# Side-chain replacements in a minibinder against a Bacteroidota four helix bundle protein

The target is a four helix bundle protein from Bacteroidota.

Target sequence: MRICNLQYLPLHDGTRTTGRLKKYAYRIVKLTDALPNSMVSKIIKGQIIRAGFSAAANYRSACKGYTKKAFASKLAIAFEEIDESVFWLEVIVDIKLVSFTRVELLIREGEELTKILAQSLITANKAAPLRKG

Starting binder sequence: QSEEEEEEEEFLDKLADVIMGSRNPKFSGLVLVILLKFLAKKGLGDDGVDYSKIDLEDFLSRPRFKEPLTSEEEKKLQDLYSEAEALVQRQ

In silico complex, binder last:
Amino acid sequence: MRICNLQYLPLHDGTRTTGRLKKYAYRIVKLTDALPNSMVSKIIKGQIIRAGFSAAANYRSACKGYTKKAFASKLAIAFEEIDESVFWLEVIVDIKLVSFTRVELLIREGEELTKILAQSLITANKAAPLRKG
Amino acid sequence: QSEEEEEEEEFLDKLADVIMGSRNPKFSGLVLVILLKFLAKKGLGDDGVDYSKIDLEDFLSRPRFKEPLTSEEEKKLQDLYSEAEALVQRQ
């Protein structure tokens, strides 16, 4: 995958993933509307909404960057944020704040997006060798 | 007793504020673990969930918790943990 310069930034792949991340963040908001009115739910809601939208925003920013270094830097942040959002979804399931079937598809999408961003980050680092460290 | 309930409510509010005020998800997650342990030991869940059944060590083993905290975050976490233990030990 070549994402790091203007002629190799895949419009469909980058645009598609950007849209998926945004939709994922909106689905998180919808899920949090189903959480019980409790202190634990309020805390998790704040954390997961922030992580979801931060993942989407940082990925979009990565795709607008035109250097390999800028792309990889923003992509790494997006990867950490999407992984965090999945962590909070797992907490929601484990403490049974909503039914598993309600969360299962959202967890699967978060995991898929995590894998996509992880692979993109690996590819970006190989195609645009950064200084070590 | 109403004094004990007031202290517990104040502590729960403090934990919520600390979690919501942090931009470090690892720190927020660790403070949440303190909150969940406190709720489990005091029997205070307001959502019908039995938090004593959650395997928090499994959650803490995830790679996102391996990176070190700042010295300020470590001190805050230790202070919160000590406060939770003190409140649990009162009854």

All structures and binding outcomes here are computed predictions, and none has been tested by experiment.

## p.Leu32Lys

Lysine at position 32 of binder helix 2 is predicted to diminish binding severely relative to the starting design, which serves as the first reference. Leu32 rests against target Trp88, whereas the mutant cannot be placed on the target with confidence. The likely cause is the cost of burying a charge against a nonpolar surface. Leu32 is retained.

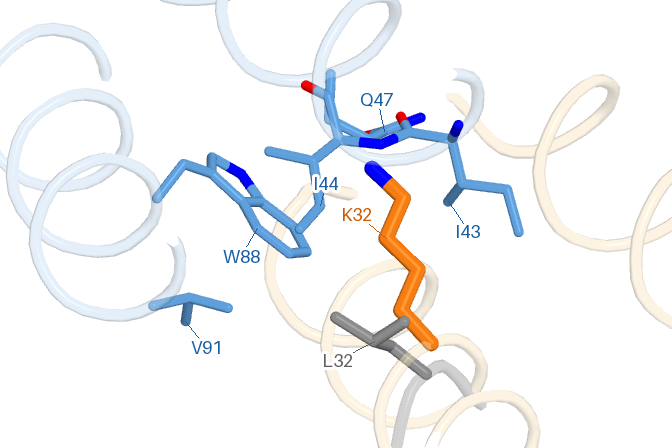
The p.Leu32Lys mutant laid onto the earlier pose near target Ile43, Ile44, Trp88 and Val91, with the old side chain gray, the new one orange and target residues blue. Each close-up shows one of several predicted models, with close polar atoms joined by dashes; some don't hold up in repeat predictions, and the text doesn't count them.

## p.Ser28Arg

The modelled interface deteriorates sharply when arginine replaces Ser28, also in helix 2. The serine makes no consistent target contact, yet the mutant has no reliable bound arrangement. A long, charged side chain may be hard to accommodate here, and the reference stands.

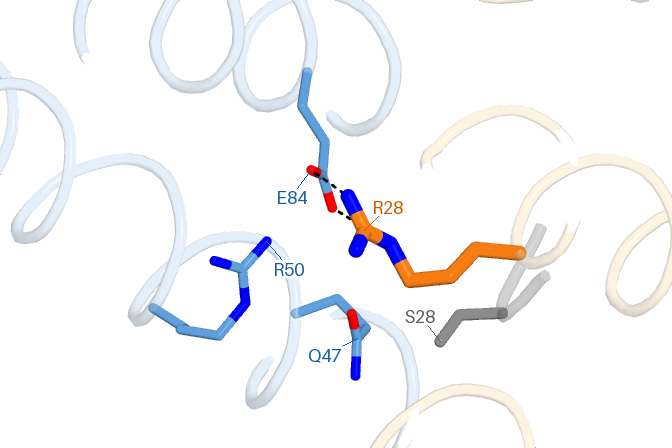
The p.Ser28Arg replacement with target Gln47, Arg50 and Glu84.

## p.Phe65Val

This loop replacement is predicted to be tolerated, with no clear gain or loss. Both phenylalanine and valine lie against target Phe87, suggesting that this contact does not require an aromatic ring. Elsewhere, binder Asp47 gains a hydrogen bond to target Ser38. The valine is not carried forward.

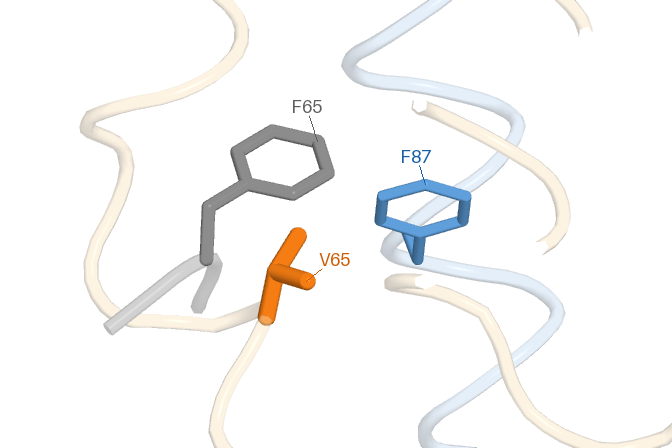
The p.Phe65Val replacement beside target Phe87, with the old binder laid onto the new pose.

## p.Ile19Met/p.Val49Ser

The double mutant is expected to be a much weaker binder. In the reference, Ile19 of helix 1 touches target Ile43 and forms a backbone hydrogen bond with target Gln47, while loop residue Val49 meets target Ile95. No dependable complex emerges for the mutant. Altered shape at position 19 or lost nonpolar surface at position 49 could be responsible, but their effects cannot be separated. Neither replacement is kept.

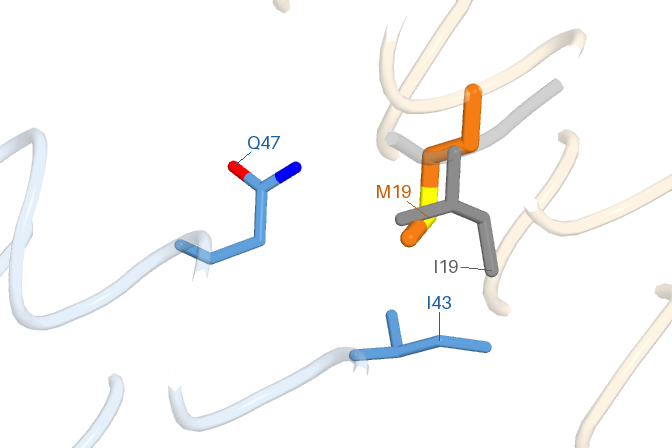
The p.Ile19Met replacement with target Ile43 and Gln47.

## p.Leu30Ala

Shortening Leu30 in helix 2 is expected to enhance affinity. Neither leucine nor alanine consistently touches the target, so direct contacts do not explain the gain. Binder Asp47 acquires a contact with target Pro36 and a hydrogen bond to Ser38, and binder Arg64 reaches target Val86, perhaps because the binder settles differently. This mutant becomes the reference.

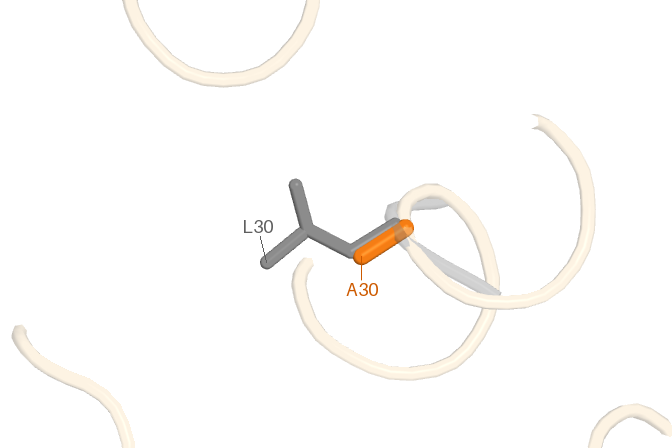
The p.Leu30Ala replacement, with the old binder laid onto the new pose and no target residue near enough to draw.

## p.Phe59Ile

With isoleucine at position 59 in helix 3, the modelled interface improves. Phe59 contacts target Phe87 and Val91, whereas Ile59 keeps only Phe87, and the hydrogen bond from binder Asp47 to target Ser38 disappears. These losses do not account for the improvement, although a smaller, branched side chain may fit more comfortably beside Phe87. Ile59 joins Ala30 in the reference.

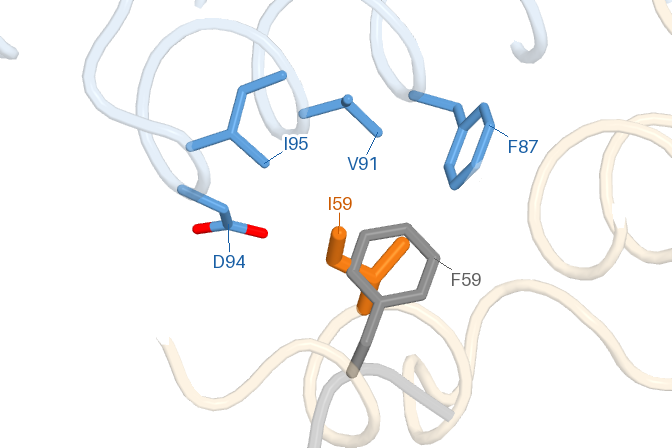
The p.Phe59Ile replacement with target Phe87, Val91, Asp94 and Ile95.

## p.Arg62Ser

Serine at loop position 62 is predicted to boost binding. The arginine's salt bridge to target Asp94 gives way to a serine contact with target Phe87. Binder Leu32 now meets target Ile44, binder Ile59 reaches target Val91, and binder Arg64 pairs with target Glu111. The small residue plausibly lets its neighbours seat better, outweighing the lost ion pair. Ser62 is carried forward.

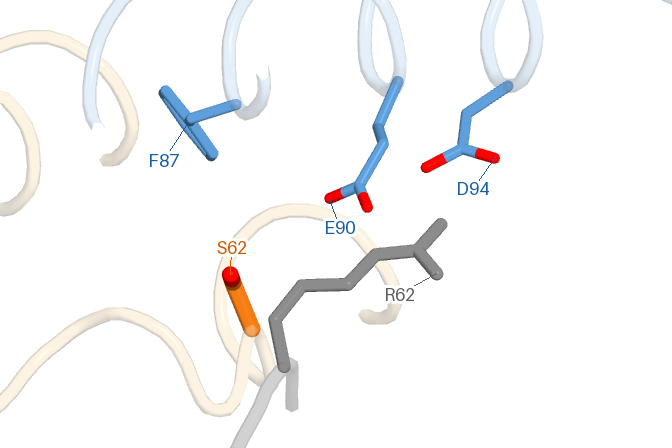
The p.Arg62Ser replacement with target Phe87, Glu90 and Asp94.

## p.Pro25Arg

Replacing Pro25 in helix 2 with arginine is expected to reduce affinity. Arginine preserves the proline's contacts with target Glu84 and Phe87, adding salt bridges to Glu80 and Asp83 and a hydrogen bond to the Glu80 backbone. Binder Lys66 also pairs with Asp83, and binder Arg64 touches target Glu90.

However, binder Leu32 separates from target Ile44, as does binder Ile59 from target Phe87. The added polar interactions apparently fail to compensate for lost nonpolar packing, or for the rigidity that proline supplies. Pro25 stays.

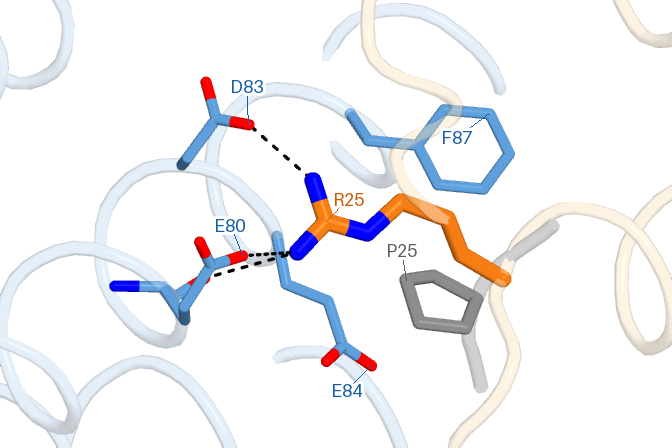
The p.Pro25Arg replacement with target Glu80, Asp83, Glu84 and Phe87.

## p.Ala16Tyr/p.Asp46Glu

Together, these replacements are predicted to be damaging. Ala16 in helix 1 touches target Ile43, and tyrosine extends this footprint to Met39 and Lys42. Loop residue Asp46 lies against target Ser38 and hydrogen bonds to the Met39 backbone, whereas the longer glutamate bonds to Ser38 instead.

Binder Met20 and Val49 gain nonpolar contacts, but binder Ile19, Pro25 and Asp47 lose their packing against target Gln47, Phe87 and Pro36, respectively. The added bulk may shift the binder, though neither replacement can be blamed individually. Both are discarded.

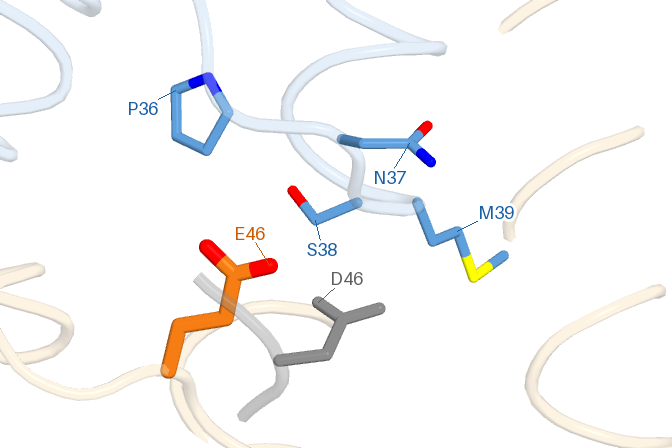
The p.Asp46Glu replacement with target Pro36, Asn37, Ser38 and Met39.

## p.Ser28Ala

Alanine at position 28 leaves predicted binding essentially unchanged. In the current reference Ser28 sits against target Trp88, and alanine does the same. The hydroxyl group therefore appears dispensable, but with no clear advantage to its removal, serine remains.

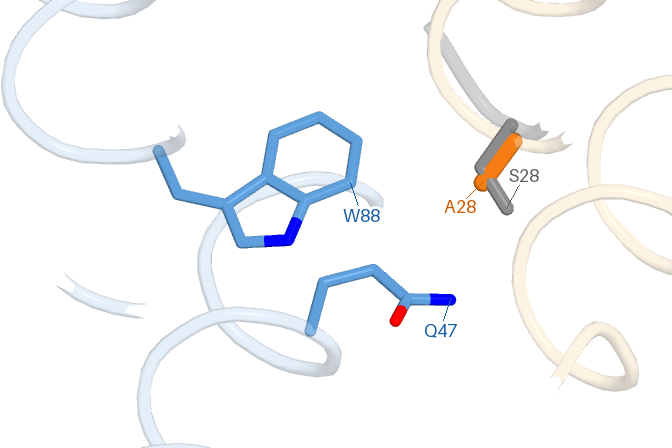
The p.Ser28Ala replacement with target Gln47 and Trp88.

## p.Asp58Lys/p.Phe65Leu

This pair is predicted to be advantageous. Asp58 in helix 3 has no lasting target contact, whereas Lys58 lies along target Asp94 and forms a salt bridge with it. Leu65 maintains the phenylalanine's contact with target Phe87, and binder Arg64 gains packing against target Glu90. Reversing the charge near an acidic residue is an attractive explanation, but neither replacement is tested alone. Both enter the reference.

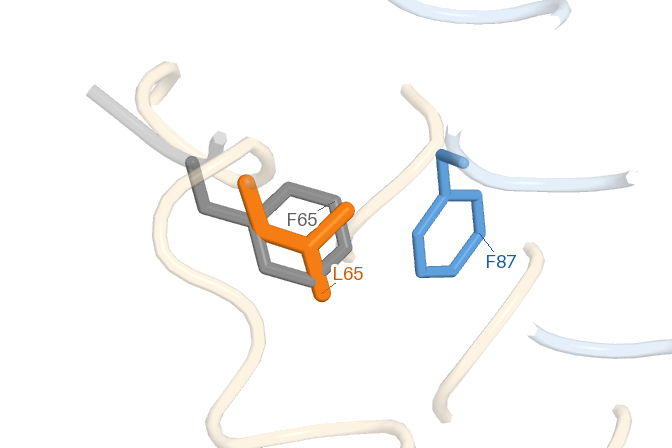
The p.Phe65Leu replacement beside target Phe87.

## p.Arg64Trp

Tryptophan at loop position 64 is expected to reduce affinity greatly. Arg64 stretches across target Asp83, Val86, Phe87 and Glu90, forming salt bridges with Asp83, Glu90 and Glu111. Tryptophan touches Asp83, Glu84 and Phe87 but offers no charge to this acidic cluster, which probably explains much of the loss.

Other positions also change. Binder Ile19 loses its hydrogen bond to target Gln47, and binder Pro25 and Ser28 part from target Phe87 and Trp88, although binder Leu32 and Ile59 gain contacts. Arg64 is retained.

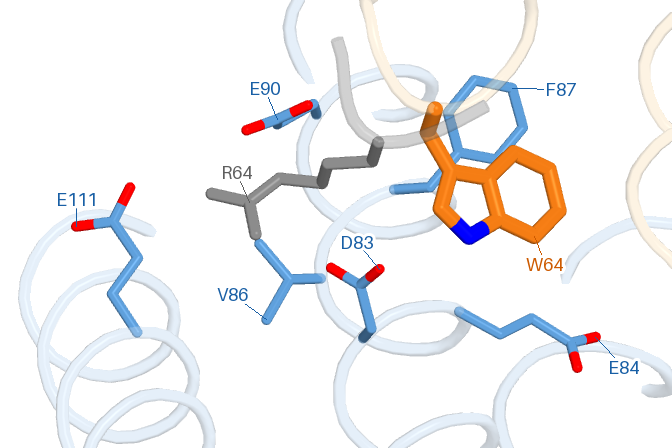
The p.Arg64Trp replacement with target Asp83, Glu84, Val86, Phe87, Glu90 and Glu111.

## p.Asp47Glu

Lengthening the acidic side chain at loop position 47 is predicted to be neutral. Glutamate keeps the aspartate's contacts with target Pro36, Ser38 and Leu97, adding Val40 and a hydrogen bond to Ser38. Binder Val49 also reaches target Lys96. The greater flexibility of glutamate may offset these additions, and the reference keeps Asp47.

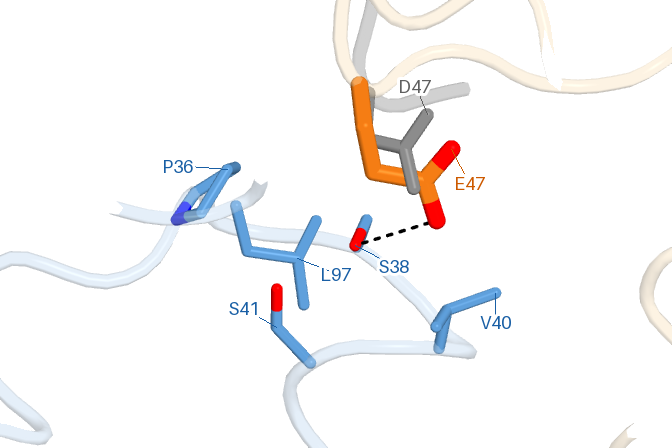
The p.Asp47Glu replacement with target Pro36, Ser38, Val40, Ser41 and Leu97.

## p.Ser28Ile

The isoleucine mutant is expected to bind about as well as the reference. Ile28 preserves the contact with target Trp88 and adds Gln47, while binder Leu35 meets target Met39. In exchange, binder Ile19 loses both its packing and its hydrogen bond with Gln47, and binder Ala16 leaves target Ile43. Moderate nonpolar bulk thus seems to trade one set of contacts for another. Ser28 stays.

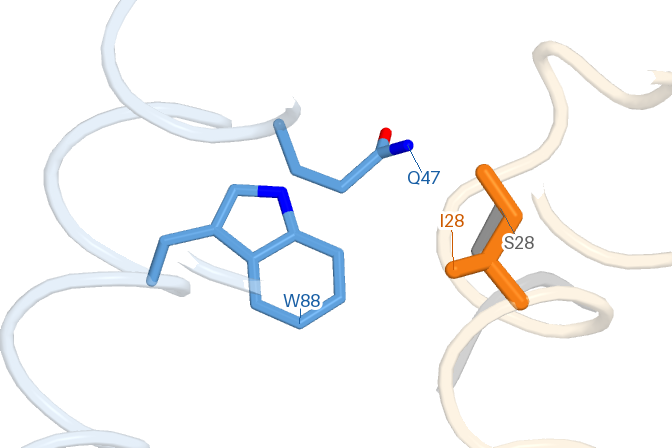
The p.Ser28Ile replacement with target Gln47 and Trp88.

## p.Lys66Arg

The modelled interface neither improves nor deteriorates appreciably with arginine at loop position 66. Lys66 only grazes target Phe79 and Asp83, whereas arginine rests on Phe79 and forms a salt bridge with Asp83. Because binder Arg64 already pairs with that aspartate, a second partner may add little. The replacement is not adopted.

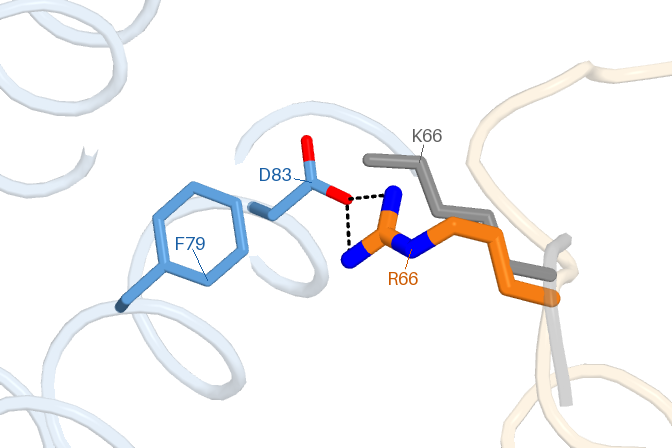
The p.Lys66Arg replacement with target Phe79 and Asp83.

## p.Lys26Arg

This replacement in helix 2 is predicted to be tolerated, without benefit. Neither side chain engages the target consistently, and the charge is conserved. The backbone hydrogen bond between binder Ile19 and target Gln47 is lost at no evident cost. The reference is unchanged.

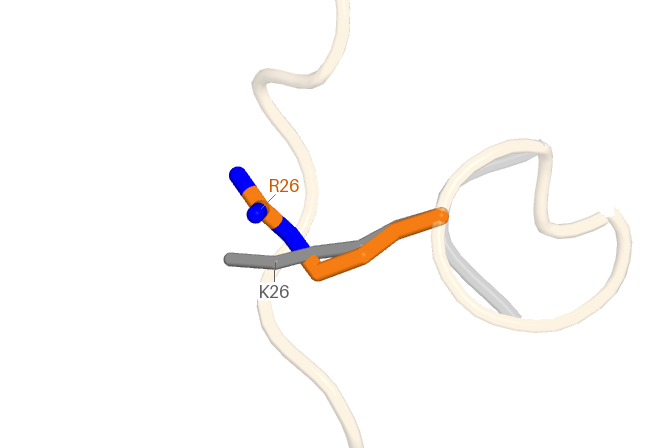
The p.Lys26Arg replacement, with no target residue near enough to draw.

## p.Leu30Ala/p.Asp58Lys/p.Phe59Ile/p.Arg62Ser/p.Phe65Leu

The best design overall carries these five replacements. It is expected to be a much stronger binder than the starting design, and its interface is modelled with confidence.

Final binder sequence: QSEEEEEEEEFLDKLADVIMGSRNPKFSGAVLVILLKFLAKKGLGDDGVDYSKIDLEKILSSPRLKEPLTSEEEKKLQDLYSEAEALVQRQ

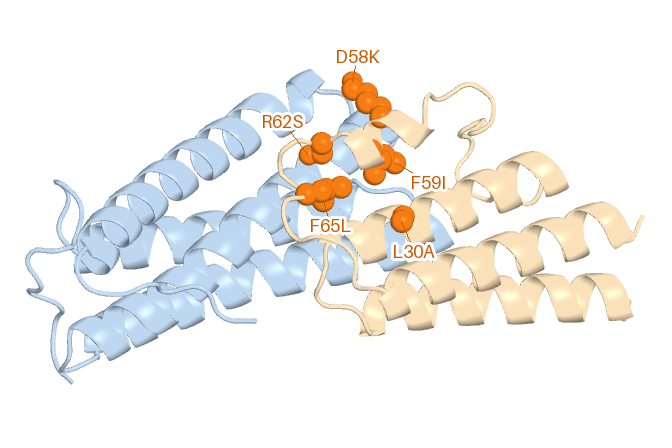
The whole final complex, with the target pale blue, the binder pale orange and side chains that differ from the start as orange spheres.

The predictions favor a nonpolar core against the target's helices. Binder Leu12, Ala16, Ile19, Leu32 and Leu36 cover target Met39, Val40, Ile43 and Ile44, while binder Tyr51 and Ile54 meet target Ile95. Around target Phe87, the favored combination is binder Pro25, a branched Ile59, a small Ser62 and a nonpolar residue at position 65, which need not be aromatic.

Beside this core, the predictions favor arginine at binder position 64, facing target Asp83, Glu90 and Glu111. Binder Lys58, opposite target Asp94, is favored in combination with Leu65. Binder Asp46 and Asp47 meet the target loop around Ser38, with glutamate equally acceptable at position 47. Alanine is preferred to leucine at binder position 30, and position 28 accepts serine, alanine or isoleucine.

The predictions argue against lysine at binder position 32, arginine at 25 or 28, and tryptophan at 64, as well as the pairs p.Ile19Met/p.Val49Ser and p.Ala16Tyr/p.Asp46Glu. Extra contacts or salt bridges do not by themselves raise predicted affinity, especially when existing packing is lost in exchange.